The target was the restriction endonuclease type IV Mrr domain-containing protein from Pseudomonas fluorescens.

Target sequence: MAADFENACISALKYLFEHDLHGWHEQSRTVDALHRRDLVCRILEKSAEVWRLMLEDIGSRYVVFEFKNYSKPITQNEIVTTERYLYPSALRKVAVVISHEDCADSAKAVIAGAMREHGKLIIPLSVPEIVDLLLSKDEGSDPNSYLFERVDQFLMGLGR

Starting minibinder sequence: MDEAIERLRRRLSRFRREWRRARRRGESRDDLAAELESLMREFEALFGAVFSRPEVPASLIADLLDLSNPLHRAYVRFKDDN

All structures and binding outcomes below were predicted by computation, and none was measured.

## Variant 1

When the binder received S to Y at position 68 and N to S at position 69, predicted recognition of the target improved greatly. Binder S68 had only grazed target H100, whereas Y68 lay against target M1, F5 and H100 and hydrogen-bonded to target N69 and the M1 backbone. Binder S69, like the asparagine before it, hydrogen-bonded to target H100. The tyrosine plausibly filled an underused site, although neither swap was isolated. This variant became the working design.

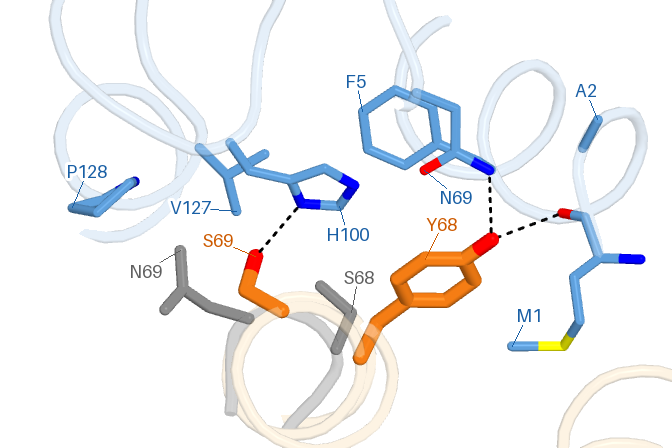
S to Y at position 68 and N to S at position 69 beside target M1, F5, N69 and H100, with old side chains gray, new ones orange and target residues blue. In every panel, a dashed line is a polar contact in that particular model; the text goes by what most predictions agree on, which may be fewer bonds.

## Variant 2

The binder with A to Y at position 62 and Y to E at position 68 was predicted to underperform the working design by a wide margin. No reliable complex emerged. Glutamate probably could not replace the ring against target M1, F5 and H100, and tyrosine may have crowded target L134 and L135.

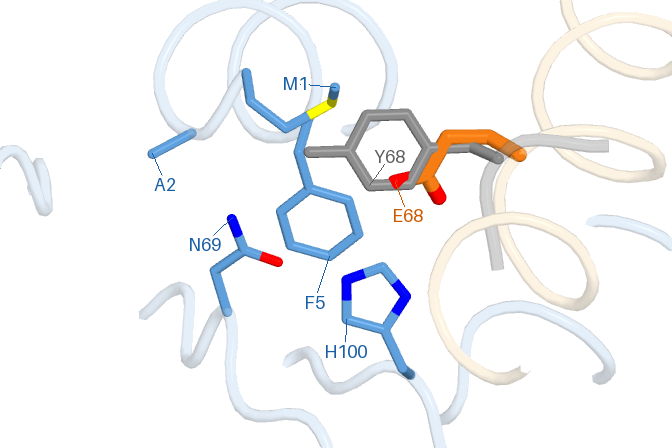
Y to E at position 68, with target M1, F5, N69 and H100.

## Variant 3

For M to L at position 40, E to L at position 44 and A to V at position 58, the predicted consequence was much weaker binding. Binder M40 and E44 had touched target M1, and binder A58 had met target Y15. The variant could not be placed with confidence, so its contacts offered no explanation.

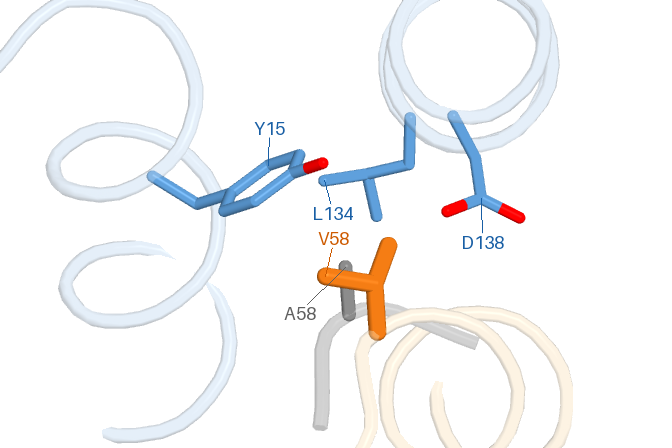
A to V at position 58, near target Y15, L134 and D138.

## Variant 4

The variant with F to V at position 43, F to L at position 47 and L to F at position 65 lost much of its predicted affinity. The original side chains had covered target M1, D4 and A8, and the new arrangement was uncertain. All three stayed hydrophobic, suggesting a problem of shape.

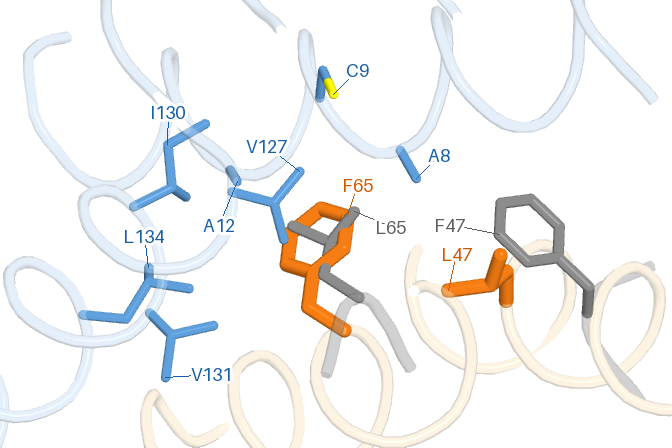
L to F at position 65 and F to L at position 47, with target A8, A12, V127 and L134.

## Variant 5

Computed against the working design, F to Y at position 47, A to D at position 58 and D to M at position 66 were strongly negative for binding. No dependable binding mode was found. A charge beside target Y15, or an added hydroxyl near target D4 and A8, may have been poorly accommodated.

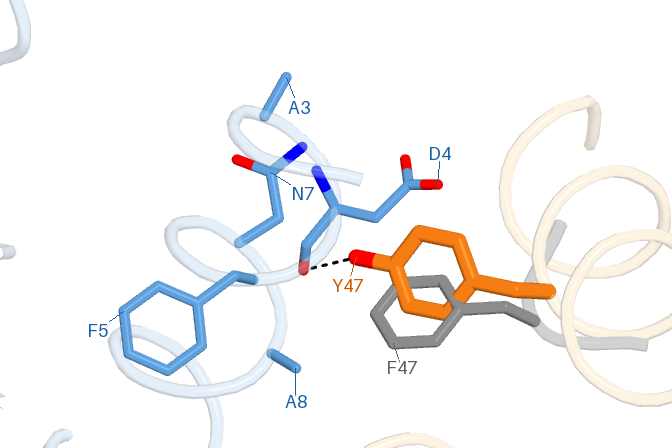
F to Y at position 47, beside target D4, N7 and A8.

## Variant 6

With I to V at position 61, L to K at position 65 and S to A at position 69, predicted recognition deteriorated sharply. The new contacts could not be established. The swaps shortened a side chain facing target S11, A12 and L134, put a charge where leucine had met target A8, and removed a hydrogen-bonding partner of target H100. Any could have contributed.

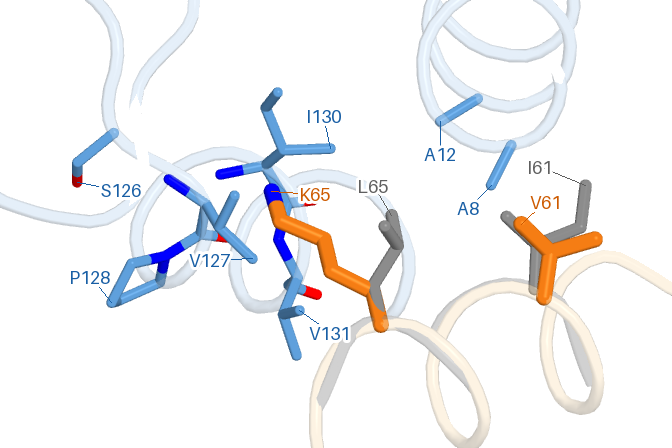
L to K at position 65 and I to V at position 61, laid onto the earlier design's pose near target A8, A12, V127 and V131.

## Variant 7

The binder with F to H at position 47, Y to F at position 68 and S to H at position 69 fell far short of the working design in predicted binding. Its placement was unreliable. Losing the tyrosine hydroxyl may have cost hydrogen bonds to target M1 and N69, but either histidine could also have been responsible.

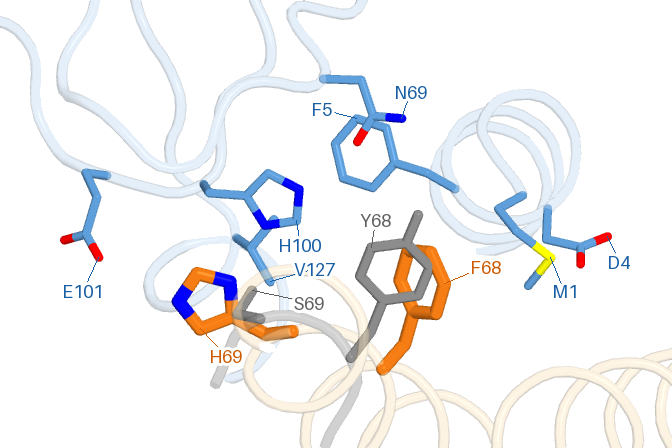
Y to F at position 68 and S to H at position 69, with target M1, F5, N69 and H100.

## Variant 8

For M to K at position 40 and A to R at position 62, the modelled result was weaker binding. Binder R62 lay against target V131, L134 and L135 and formed a salt bridge with target D138. However, binder K40 let go of target M1, binder I61 left target L134, and binder Y68 lost its bond to the target M1 backbone. These losses apparently outweighed the new charge pair.

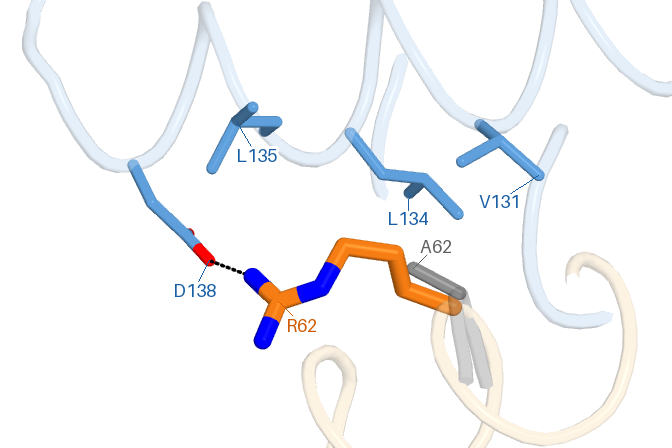
A to R at position 62, beside target V131, L134, L135 and D138.

## Variant 9

The variant with F to R at position 47 and R to H at position 73 suffered a large loss of predicted affinity. No credible complex was obtained. Arginine may have fitted poorly where the ring had covered target D4 and A8, and the shorter, mostly neutral histidine was unlikely to preserve the salt bridge to target E101.

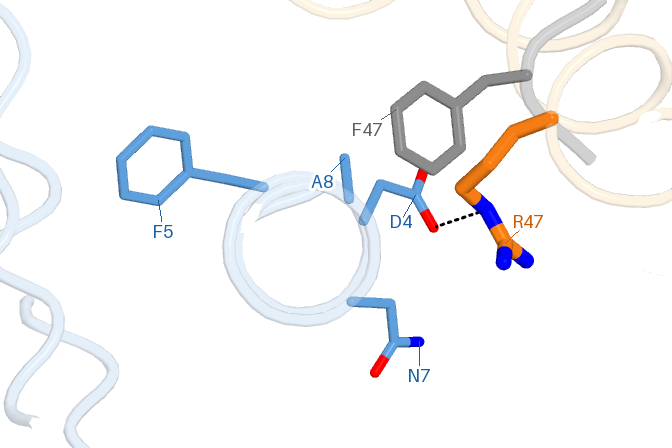
F to R at position 47, with target D4, F5, N7 and A8.

## Variant 10

Computed against the working design, E to S at position 44, A to G at position 58 and S to R at position 59 were positive for binding. The smaller binder residues S44 and G58 only brushed target M1 and Y15, respectively. Binder R59 made a backbone hydrogen bond to target D138, which serine had scarcely reached. Less bulk may have let the helices settle more favorably. All three swaps were carried forward.

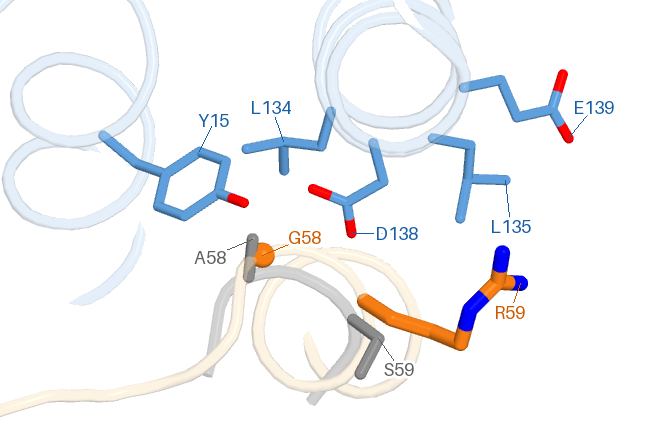
A to G at position 58 and S to R at position 59, near target Y15, L134 and D138.

## Variant 11

Once R to A at position 59 and A to G at position 62 were made, predicted recognition deteriorated severely. The bound arrangement was left unresolved. Glycine removed the methyl group nestled among target V131, L134 and L135 and may have loosened the helix. Alanine could in principle have kept the backbone bond to target D138, but its effect was not separated.

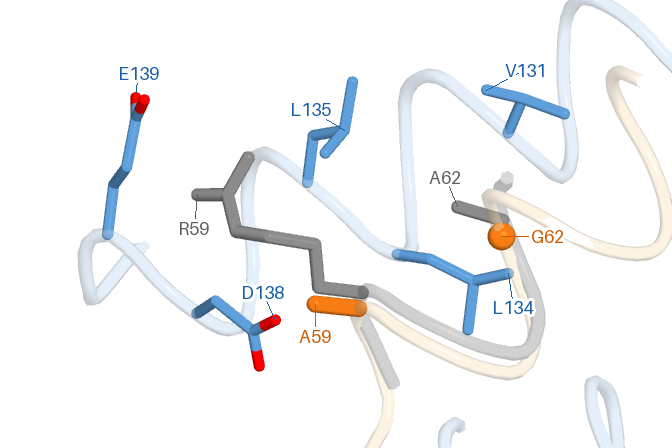
A to G at position 62 and R to A at position 59, with target V131, L134, L135 and D138.

## Variant 12

The binder with F to L at position 47 and S to N at position 69 was predicted to trail far behind the working design. Binder L47 kept contact with target D4 but lost A8, while binder N69 still hydrogen-bonded to target H100 and also reached V127. Elsewhere, binder A62 left target V131, although other contacts formed. These mixed changes did not clearly explain the drop.

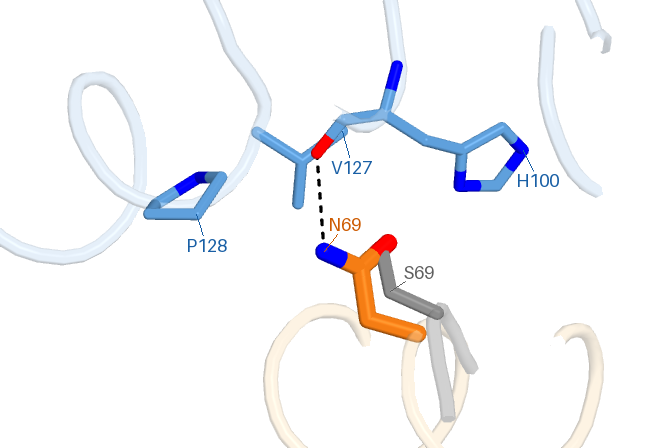
S to N at position 69, beside target H100, V127 and P128.

## Variant 13

For V to W at position 56 and I to A at position 61, the computed consequence was far poorer binding. From a binder loop, W56 spread over target S11, A12 and Y15, where valine had only skimmed Y15. Binder A61 gave up the hold on target S11, A12 and L134, and binder L65 and V76 also lost contacts. A large loop residue seemingly could not substitute for isoleucine anchored on the helix.

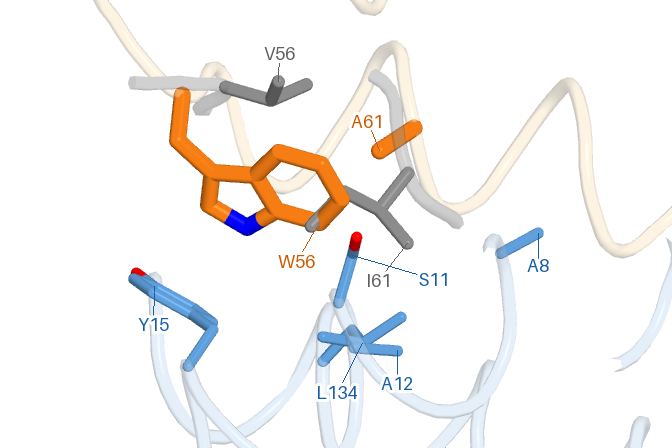
I to A at position 61 and V to W at position 56, with target S11, A12, Y15 and L134.

## Variant 14

The variant with S to A at position 69 lost a great deal of predicted affinity. The hydrogen bond to target H100 disappeared, as did contact between binder A62 and target V131. This lone swap implicated the serine hydroxyl. Asparagine had also bonded to that histidine in poorer designs, so small size may have mattered too.

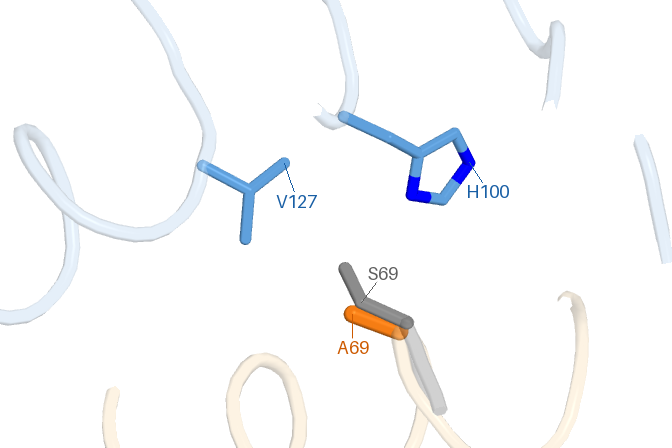
S to A at position 69, near target H100 and V127.

## Variant 15

Modelled against the working design, D to E at position 66 and R to P at position 73 were negative for binding. Binder E66 met target V131 as aspartate had, though binder A62 no longer did. Binder P73 touched target S71, but the salt bridge to target E101 was gone. That loss, or proline's tendency to distort helices, could have explained the decline.

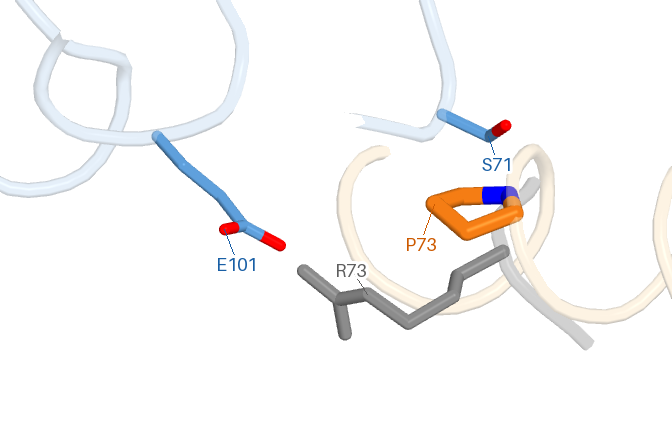
R to P at position 73, with target S71 and E101.

## Variant 16

When F to L at position 51 was made, predicted recognition continued essentially unaltered. Phenylalanine had rested on target A8 and S11, whereas leucine met target N7. Binder S44 gained a hydrogen bond to target D4, and binder H72 lost its packing against target N69. The changes apparently balanced, and the working design kept F51.

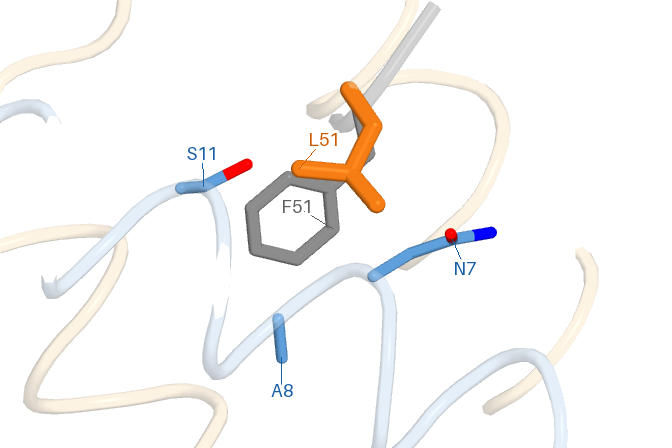
F to L at position 51, beside target N7, A8 and S11.

## Variant 17

The binder with F to Q at position 47 was predicted to outbind the working design. Glutamine gave up target A8 but stayed against target D4 and hydrogen-bonded to its backbone. Binder S44 also bonded to that aspartate, while binder I61 and Y68 gained packing against target Y15 and N69, respectively. A flexible, neutral amide appeared to suit this partly polar site better than the ring. The swap was kept.

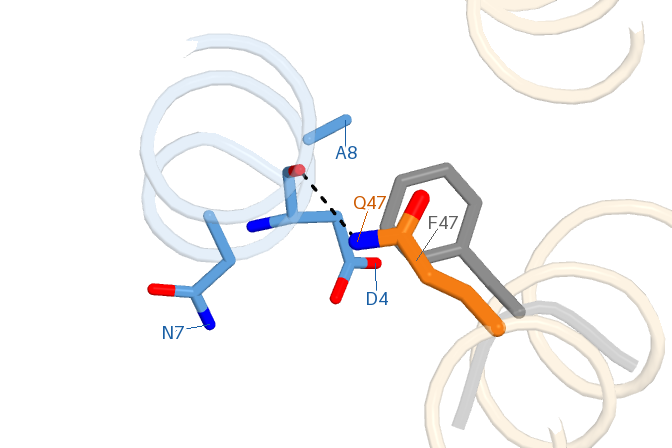
F to Q at position 47, with target D4, N7 and A8.

## Variant 18

For F to Y at position 43 and H to F at position 72, the predicted consequence was stronger binding. Position 43 remained in only glancing contact with target D4. Binder F72 surrendered histidine's hydrogen bond to the target N69 backbone, but extended its packing from target N69 and H100 to include M1, Y70 and S71. This broader coverage was the likelier cause, although the swaps were not tested separately. Both were kept.

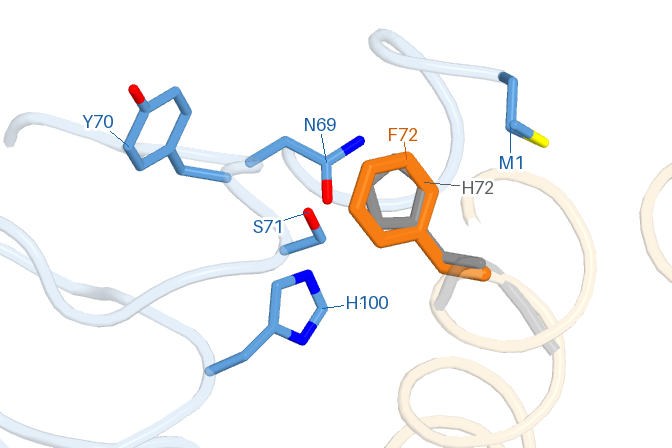
H to F at position 72, among target M1, N69, Y70, S71 and H100.

## Final design and target preferences

Variant 18 was the best overall, combining the swaps of variants 1, 10, 17 and 18. Its interface was modelled with confidence, and its predicted binding far exceeded that of the start.

Final sequence: MDEAIERLRRRLSRFRREWRRARRRGESRDDLAAELESLMREYSALQGAVFSRPEVPGRLIADLLDLYSPLFRAYVRFKDDN

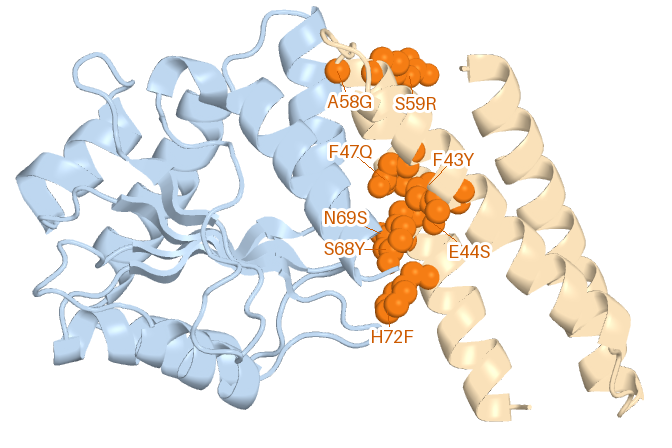
The whole final complex, with the target pale blue, the binder pale orange and side chains that differ from the start as orange spheres.

Around target M1, N69 and H100, the predictions favored aromatic packing supported by hydroxyl groups: tyrosine at binder position 68, serine at 69 and phenylalanine at 72. Along target A8, A12, V131, L134 and L135, they favored hydrophobic side chains of matched size, namely binder I61, A62 and L65. Near target D4, they favored neutral hydrogen-bonding residues, binder Q47 and probably S44. Binder G58 and R59 accompanied a gain near target D138, while position 51 accepted phenylalanine or leucine.

The predictions argued against removing the hydroxyl at binder position 69, replacing Y68, shrinking I61, resizing A62, adding bulk or charge at 65, and placing proline at 73. Only positions 47, 51 and 69 were tested by single swaps, so the other preferences remained inferences from combined changes.